# Side-chain swaps in a nanobody against L-rhamnose mutarotase

This site on a Bacteroidota L-rhamnose mutarotase poses a mixed chemical problem. Aromatic and aliphatic side chains lie beside charged residues and exposed loop backbone, so a binder has to cover greasy surface while giving partners to the polar groups it buries.

Target sequence: MKRILQFTIICLTAVISNACQRETVQFDEYVFAIQLVNDPIKIQEYIAHHKTVWPEVEAGFRKAGYTSIRLYRFENYVTMVIKVPRGTDIRKIATNEALNTEKIKAWNKLMATYQQGLPGAGTWVAMDKLYEFQNPK

Starting nanobody: QVQLVESGGGLVQPGGSLRLSCAASRSISSFLLVGWYRQAPGKERESVASHIRDKPPEYADSVKGRFTISRDNAKNTVYLQMNSLKPEDTAVYYCTTGNPIFPGESWGQGTQVTVSS

Computed backbone of the complex, before any changes:
Amino acid sequence: MKRILQFTIICLTAVISNACQRETVQFDEYVFAIQLVNDPIKIQEYIAHHKTVWPEVEAGFRKAGYTSIRLYRFENYVTMVIKVPRGTDIRKIATNEALNTEKIKAWNKLMATYQQGLPGAGTWVAMDKLYEFQNPK
Amino acid sequence: QVQLVESGGGLVQPGGSLRLSCAASRSISSFLLVGWYRQAPGKERESVASHIRDKPPEYADSVKGRFTISRDNAKNTVYLQMNSLKPEDTAVYYCTTGNPIFPGESWGQGTQVTVSS
Repeated sequence: MKRILQFTIICLTAVISNACQRETVQFDEYVFAIQLVNDPIKIQEYIAHHKTVWPEVEAGFRKAGYTSIRLYRFENYVTMVIKVPRGTDIRKIATNEALNTEKIKAWNKLMATYQQGLPGAGTWVAMDKLYEFQNPK
Repeated sequence: QVQLVESGGGLVQPGGSLRLSCAASRSISSFLLVGWYRQAPGKERESVASHIRDKPPEYADSVKGRFTISRDNAKNTVYLQMNSLKPEDTAVYYCTTGNPIFPGESWGQGTQVTVSS
């Protein structure tokens, strides 16, 4: 009797929580831009490296809690779109041990050989959101 | 690539003040985060003071009211004013002017702060 009632209450609570979370489960989005060294050979090497990203790098992304990371390219311009769960404390990502392994440091050093940064910045530049259309549905 | 050079550390008595500087080789106005972190021996690196673009500065509870982060974009320099220093503030202080979401690229070499009698 009590076990059946307790199980029923737990299930109803879970259903209500899921419905509420569906309305509040969202992502924080960050967008960055960079220029690659404008050398066709280096650009093709950069592209090739991203066809098979080192497993240790992707493991670090998963442990750090990234929802997704996407790169887009036109010529030597690259944009990165990062999504994290809503409310992620981005200050803690910089000190996350999963993102400061020797393999990830080596990957970042390798990537730096292909990147020249935007004029004046020397690295990835955070982009401001200029516009957003949201369909209310 | 951005190079960061911290300076202004040193030995200071409890209750004293220090002003840390972090000079960047490139523009800091385009970064999402500018901030100061510290690491004491045997402890993990922790955020001390940070400024995320378009938001007020934030501080660790242990330093609120004593430390102030500021920046001078024209000089590409980030500052940390540290007042009323305590022995617990002893650590290596690092600045970052990078992307905390895409980690690891923009740490300085650090500057030692030692607070003791």

All structures and binding effects here are computed rather than measured, and may be mistaken. Numbering is sequential along each chain and follows no antibody scheme. Residues belong to the nanobody unless marked as the target's. Each round is compared with the working design, the best so far.

## Round 1: Arg26 to Phe

Swapping Arg26 to Phe leaves predicted binding essentially unchanged. In CDR1, the arginine rests against target Ala121 and Gly122, while the phenylalanine reaches only the alanine. Framework Trp107 also leaves target Thr95. Neither lost contact seems to matter much, and Arg26 stays.

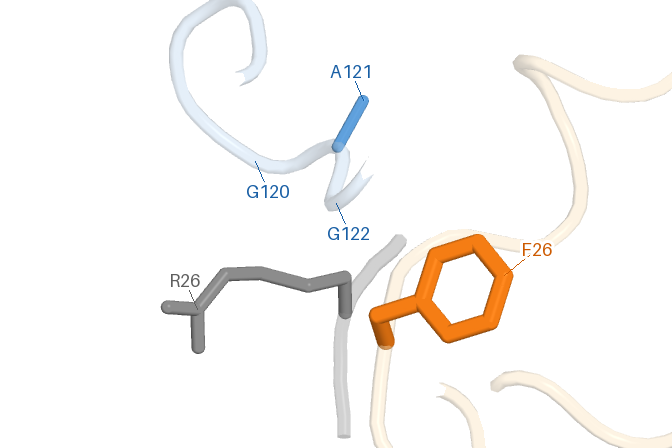
Arg26 to Phe beside target Gly120, Ala121 and Gly122, with the old side chain gray, the new one orange and target residues blue. Only one of the repeated predictions is pictured each time, with dashes for its possible hydrogen bonds; only those that persist from model to model count as bonds in the text.

## Round 2: Ile52 to Trp

Ile52 to Trp scores below the working design. The CDR2 isoleucine lies against target Ile90, and with tryptophan the nanobody cannot be placed reliably. The indole may be too bulky for this spot, so Ile52 remains.

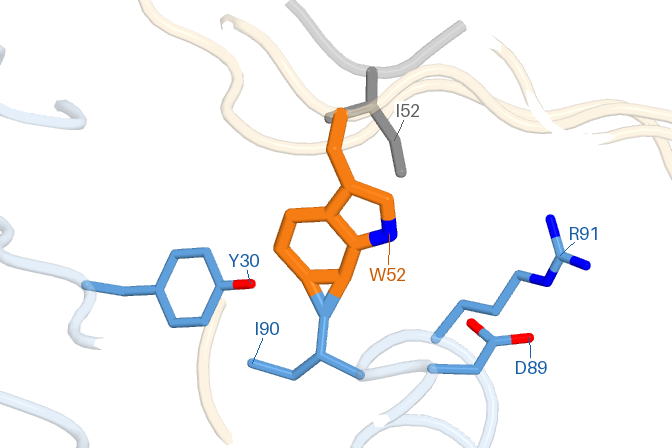
Ile52 to Trp near target Tyr30, Ile90 and Arg91.

## Round 3: Ser27 to Thr

With Ser27 to Thr, predicted binding is about the same. Both CDR1 residues hydrogen-bond to the backbone of target Gly120, so the extra methyl appears to add little. Serine is retained.

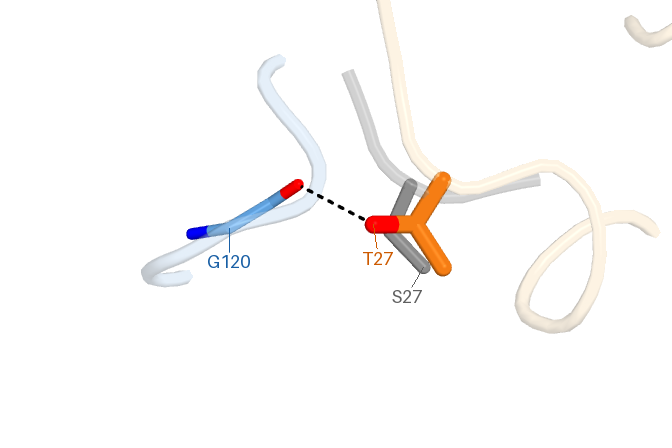
Ser27 to Thr next to target Gly120.

## Round 4: Ser30 to Arg, Leu32 to Ile, Pro103 to Tyr

Together, Ser30 to Arg, Leu32 to Ile and Pro103 to Tyr reduce predicted binding. Beforehand, Ser30 pairs backbones with target Ala126, Leu32 nestles against target Tyr30, Phe32 and Ile90, and Pro103 meets target Leu99 and Asn108. The variant has no dependable pose to show which swap is responsible, and it is dropped.

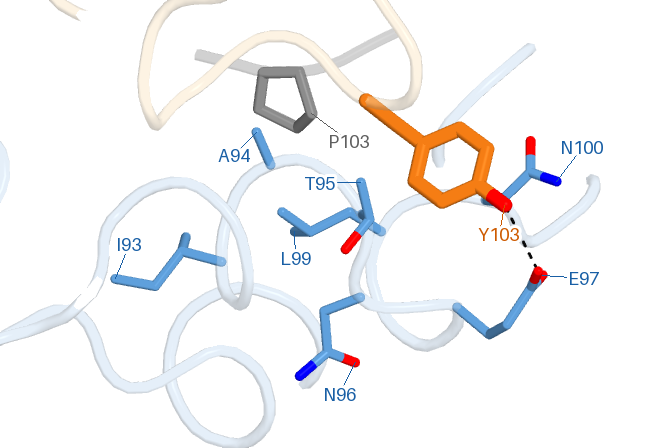
Pro103 to Tyr near target Ala94, Glu97 and Leu99.

## Round 5: Arg26 to Glu, Phe31 to Val, Ile101 to Glu

Arg26 to Glu, Phe31 to Val and Ile101 to Glu jointly score below the working design and are discarded. Arg26 and Phe31 touch a target loop, while Ile101 in CDR3 sits among target Tyr30, Phe32, Tyr66, Ile82 and Ile90. Burying a carboxylate there is a plausible cost, but the swap is not isolated and the new complex is too uncertain to read.

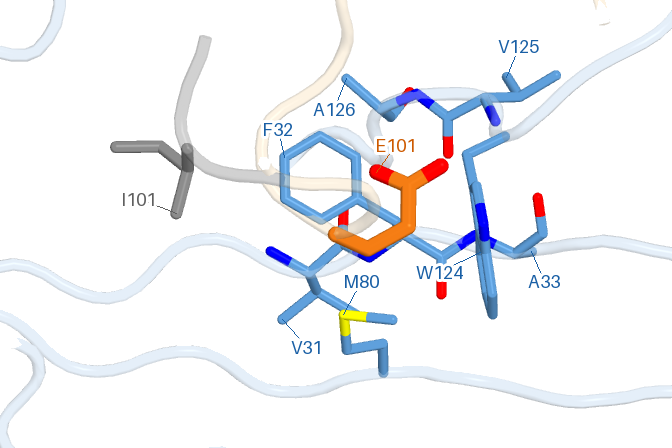
Ile101 to Glu, with the variant laid onto the earlier pose, near target Phe32, Met80 and Trp124.

## Round 6: Pro103 to Tyr

On its own, Pro103 to Tyr improves predicted binding and joins the working design. The proline contacts target Leu99 and hydrogen-bonds through its backbone to target Asn108, whereas the tyrosine only grazes target Ala94. These local contacts do not explain the gain.

The pose shifts, however: framework Tyr37 and Ser47 now hydrogen-bond to target Arg91, and Pro100 leans on it. Removing a rigid proline may let CDR3 settle differently. The loss in round 4 therefore probably involves the other swaps.

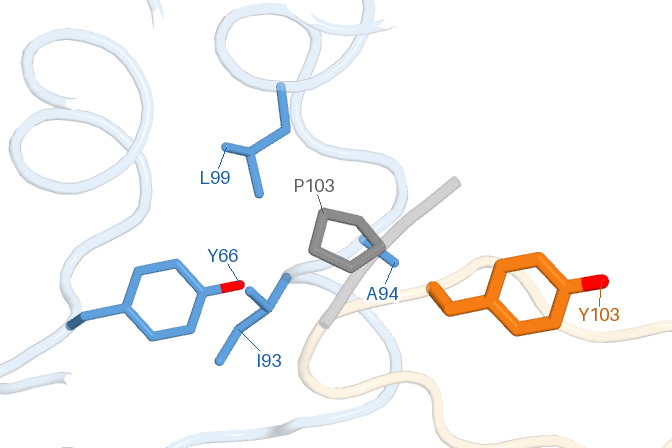
Pro103 to Tyr with target Tyr66, Ile93, Ala94 and Leu99.

## Round 7: Ile52 to Leu, Phe102 to Val

Predicted binding is reduced by Ile52 to Leu with Phe102 to Val, and neither is kept. Leucine preserves the contact with target Ile90. Phe102 fits against target Phe32, Met80, Ile82 and Trp124, but valine meets target Phe61 instead, in a shifted pose lacking the framework hydrogen bonds to target Arg91. Losing the ring seems the likelier cause.

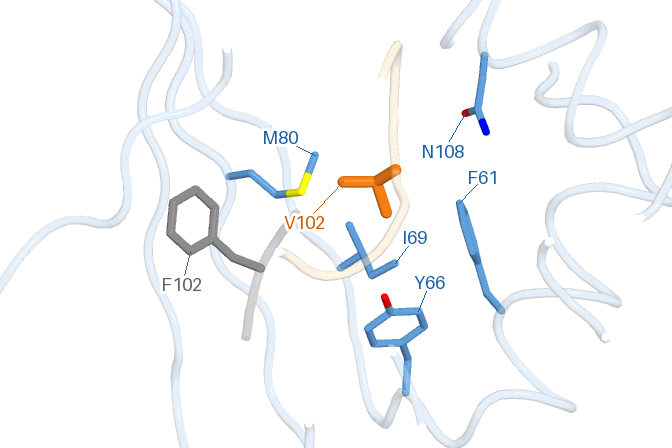
Phe102 to Val, with the old binder laid onto the new pose, near target Phe61, Tyr66 and Met80.

## Round 8: Ser30 to Ala, Arg53 to Lys, Asp54 to Asn

The combination of Ser30 to Ala, Arg53 to Lys and Asp54 to Asn scores above the working design and replaces it. Ala30 keeps the backbone pairing with target Ala126, which needs no hydroxyl. Lys53 preserves the salt bridge to target Asp128 and hydrogen-bonds to the backbone of target Ala126.

Asp54 holds a negative charge near target Asp128, whereas neutral Asn54 just brushes that loop. Nearby, Lys55 gains a salt bridge to target Asp28 and a hydrogen bond to target Tyr30. Relief of repulsion is a reasonable inference, though the credit belongs to the set.

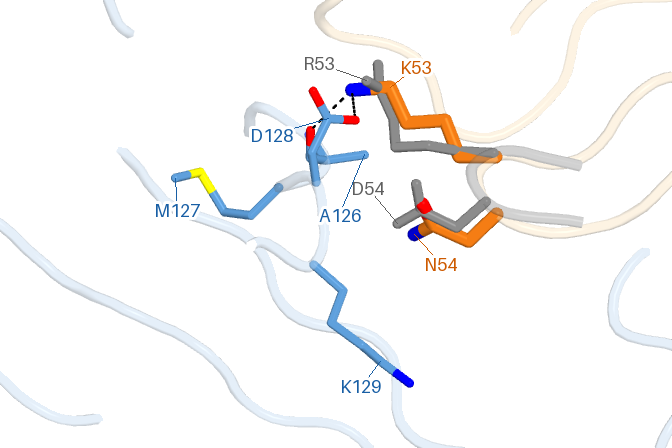
Arg53 to Lys and Asp54 to Asn along target Ala126 through Lys129.

## Round 9: Leu33 to Trp, Pro100 to Ile

Predicted binding is improved by Leu33 to Trp with Pro100 to Ile, and both carry forward. Leu33 touches target Arg91, and the broader indole adds target Ile90 and Ala94. Pro100 lies along that same helix, while Ile100 reaches target Tyr30, Phe32, Ile82 and Ile90, its backbone hydrogen-bonding to target Tyr66.

The neighbours rearrange, with Ile101 moving onto target Met80 and Trp124 and Phe102 onto target Asn108. The pair probably covers the hydrophobic surface more completely.

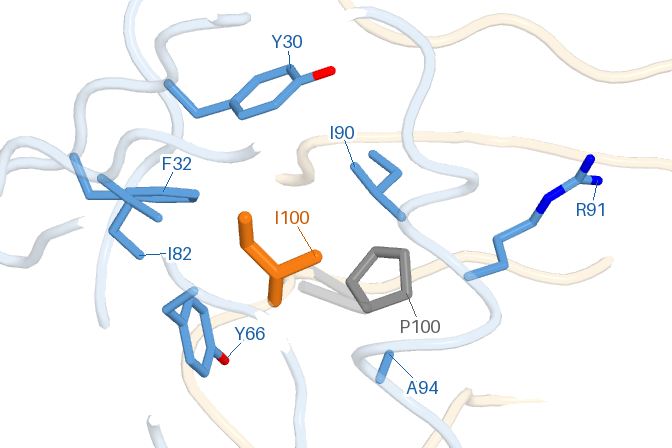
Pro100 to Ile among target Tyr30, Phe32, Tyr66, Ile82 and Ile90.

## Round 10: Leu32 to Ser

Leu32 to Ser reduces predicted binding. Leucine fills the space by target Tyr30, Phe32 and Ile90, where the small, polar serine makes only glancing contact. This isolated swap suggests that nonpolar bulk matters here, and Leu32 stays.

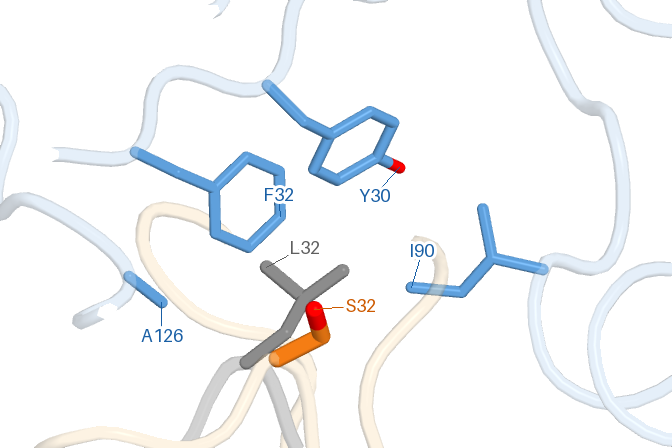
Leu32 to Ser facing target Tyr30, Phe32 and Ile90.

## Round 11: Ser50 to Arg, Ile52 to Asp, Phe102 to Tyr

A variant with Ser50 to Arg, Ile52 to Asp and Phe102 to Tyr scores below the working design and is set aside. Arg50 gains a salt bridge to target Asp89, and Tyr102 adds a hydrogen bond to target Trp124. However, Asp52 nearly loses target Ile90, and both Ala30 and Lys53 lose their bonds to the backbone of target Ala126. The new polar contacts apparently fail to repay those losses.

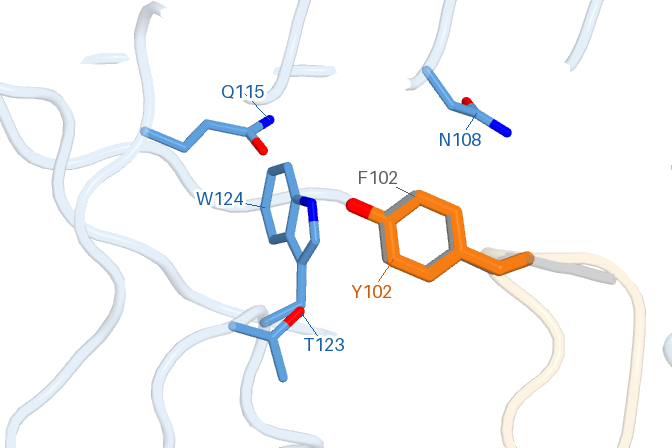
Phe102 to Tyr beside target Asn108 and Trp124.

## Round 12: Ile52 to Val, Ile100 to Val

Predicted binding is roughly unchanged after Ile52 to Val and Ile100 to Val. Val52 still meets target Ile90 and adds target Tyr30. Val100 gives up target Tyr30 and Ile82 but holds target Phe32, Ile90 and the bond to target Tyr66. Slightly smaller branched side chains seem tolerated, though the working design keeps both isoleucines.

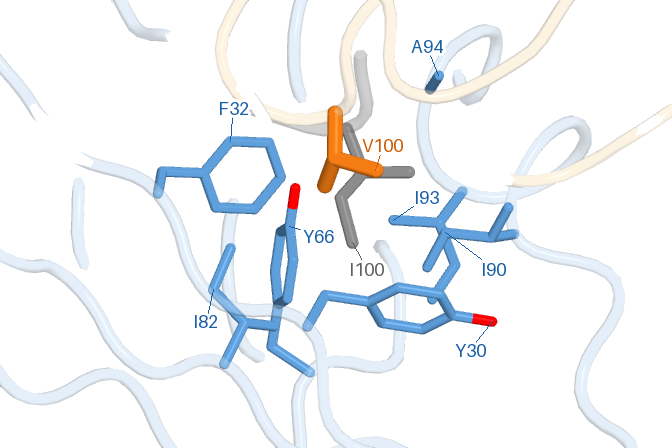
Ile100 to Val among target Phe32, Tyr66, Ile82 and Ile90.

## Round 13: Ile101 to Phe, Glu105 to Val

Ile101 to Phe with Glu105 to Val reduces predicted binding, so both are dropped. Phe101 touches the same target residues as isoleucine (Phe32, Met80 and Trp124), and position 105 moves from target Thr95 to target Ala94. The contacts offer no clear explanation.

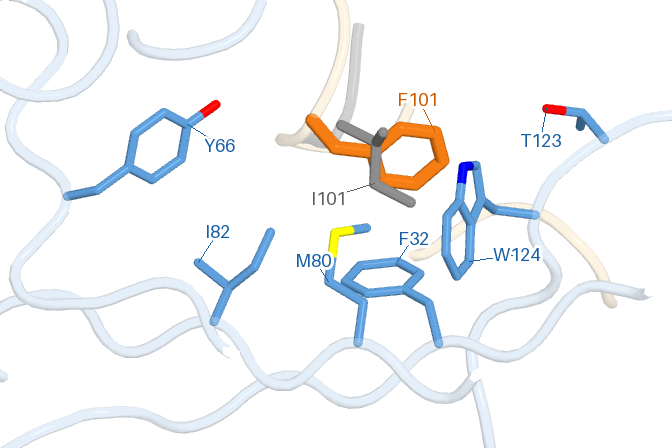
Ile101 to Phe against target Phe32, Met80 and Trp124.

## Round 14: Ala30 to Ser, Ile100 to Gly, Tyr103 to Pro

With Ala30 to Ser, Ile100 to Gly and Tyr103 to Pro, the nanobody scores below the working design, which stands. Position 30 keeps its contacts. Gly100 retains the backbone bond to target Tyr66 but has no side chain to bury.

In the working design, Tyr103 by now lies along target Thr95, Asn96, Glu97, Leu99 and Asn100, hydrogen-bonding to the glutamate. Proline there scarcely reaches target Asn108. Lost packing at either CDR3 position could account for the drop.

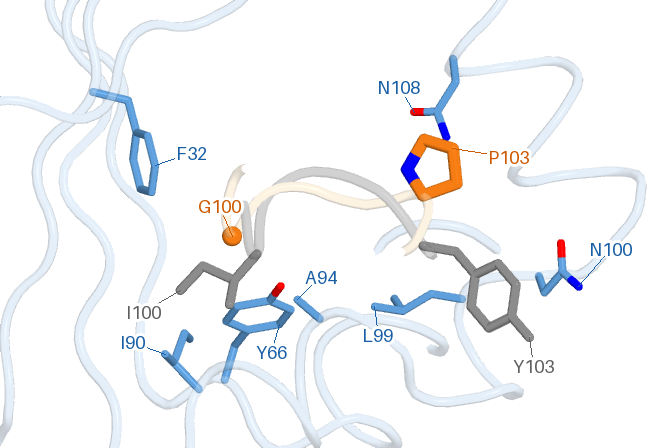
Ile100 to Gly and Tyr103 to Pro near target Phe32, Tyr66, Leu99 and Asn108.

## Round 15: Phe31 to Tyr, Asn54 to Arg, Tyr103 to Phe

Phe31 to Tyr, Asn54 to Arg and Tyr103 to Phe together reduce predicted binding and are not adopted. Position 31 is peripheral with either ring. Asn54 at this stage hydrogen-bonds to the backbone of target Met127 and Lys129, while arginine loses those bonds and brings a positive charge near that lysine. Phe103 keeps its packing but cannot hydrogen-bond to target Glu97. Both repulsion and lost bonds may contribute.

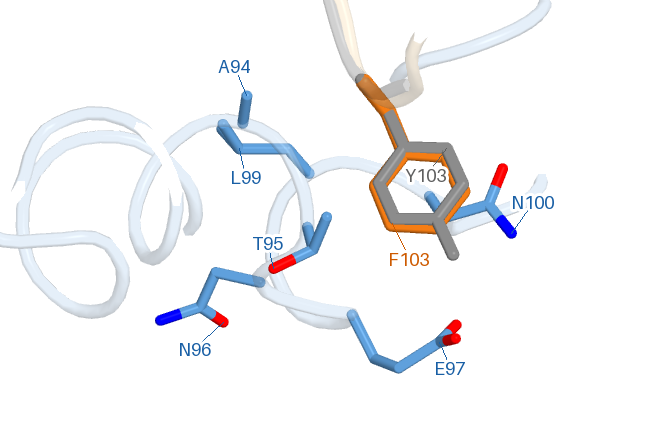
Tyr103 to Phe alongside target Thr95, Glu97 and Leu99.

## Round 16: Lys55 to Ile, Asn99 to Tyr, Tyr103 to Thr

The set of Lys55 to Ile, Asn99 to Tyr and Tyr103 to Thr scores far below the working design and is rejected. Ile55 forfeits the salt bridge to target Asp28 and the hydrogen bond to target Tyr30. Position 99 trades target Phe32 for target Thr123, Thr103 finds no lasting contact, and Gly104 loses its backbone pairing with target Ala94. Disrupting CDR2 and CDR3 at once may explain the size of the fall.

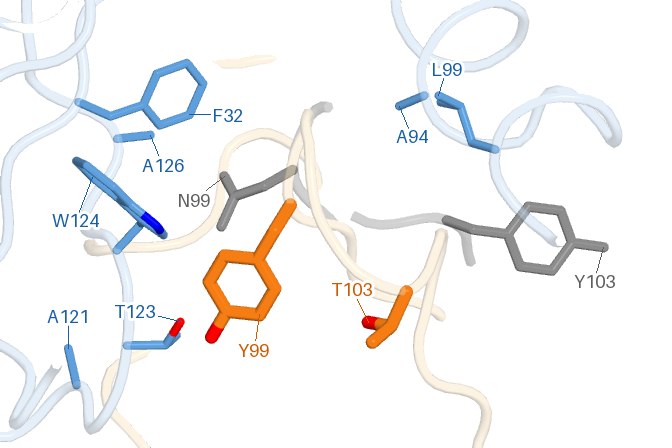
Tyr103 to Thr and Asn99 to Tyr with target Phe32, Ala94, Leu99 and Thr123.

## Round 17: Phe31 to Leu, Leu32 to Asp, Trp33 to Arg

After Phe31 to Leu, Leu32 to Asp and Trp33 to Arg, predicted binding is sharply reduced, and the working design stands. No credible pose emerges. Judging from the old contacts, Asp32 would bury a charge against target Tyr30, Phe32 and Ile90, and Arg33 would face the like charge of target Arg91.

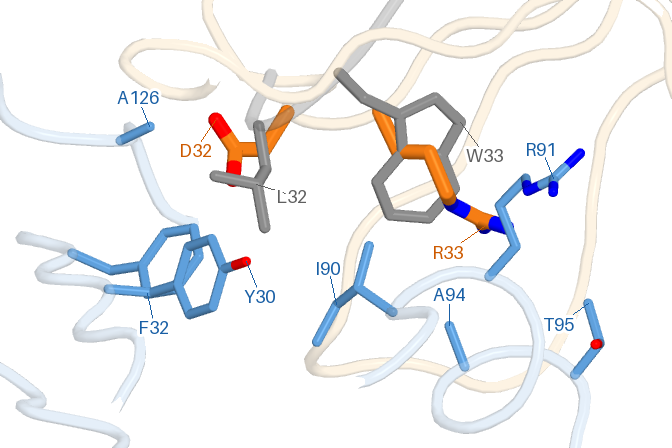
Trp33 to Arg and Leu32 to Asp near target Tyr30, Phe32, Ile90 and Arg91.

## The final design

The overall best is the working design from round 9: QVQLVESGGGLVQPGGSLRLSCAASRSISAFLWVGWYRQAPGKERESVASHIKNKPPEYADSVKGRFTISRDNAKNTVYLQMNSLKPEDTAVYYCTTGNIIFYGESWGQGTQVTVSS

It carries Ser30 to Ala, Leu33 to Trp, Arg53 to Lys, Asp54 to Asn, Pro100 to Ile and Pro103 to Tyr. It scores far above the start, and its interface is predicted with moderate confidence.

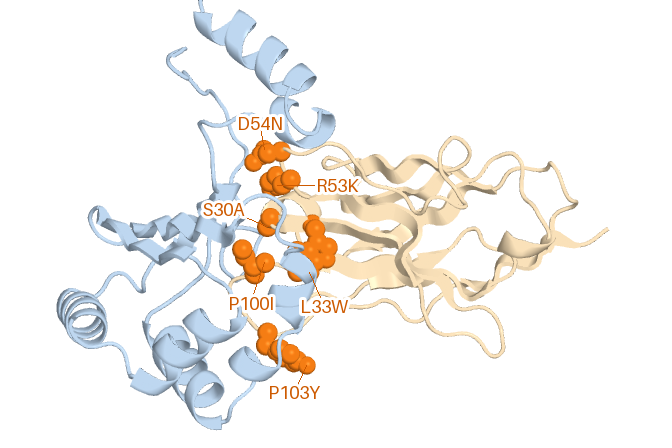
The whole final complex, with the target pale blue, the nanobody pale orange and side chains that differ from the start as orange spheres.

## What this target wants from a binder

The predictions favor a nonpolar centre. Leu32 and Ile100 cover target Tyr30, Phe32 and Ile90, while Ile101 and an aromatic residue at 102 extend the cover to target Trp124. Trp33 spreads across the target helix at Ile90, Arg91 and Ala94. Position 52 suits a modest aliphatic side chain, and valines at 52 and 100 together do about as well as isoleucines.

Around this centre, they favor polar groups matched to their neighbours: lysines at 53 and 55 for target Asp128 and Asp28, and neutral asparagine at 54, where either charge meets a like charge on the target. Tyrosine at 103 offers both a ring for packing and a hydroxyl for target Glu97. Small residues at 27, 30 and 104 pair backbones with target Gly120, Ala126 and Ala94.

The predictions argue against serine at 32 and tryptophan at 52. Less directly, since these swaps come in groups, they disfavor charges in the nonpolar centre, cutting back the side chains at 100, 102 or 103 severely, and adding polar contacts at the expense of existing packing and backbone bonds.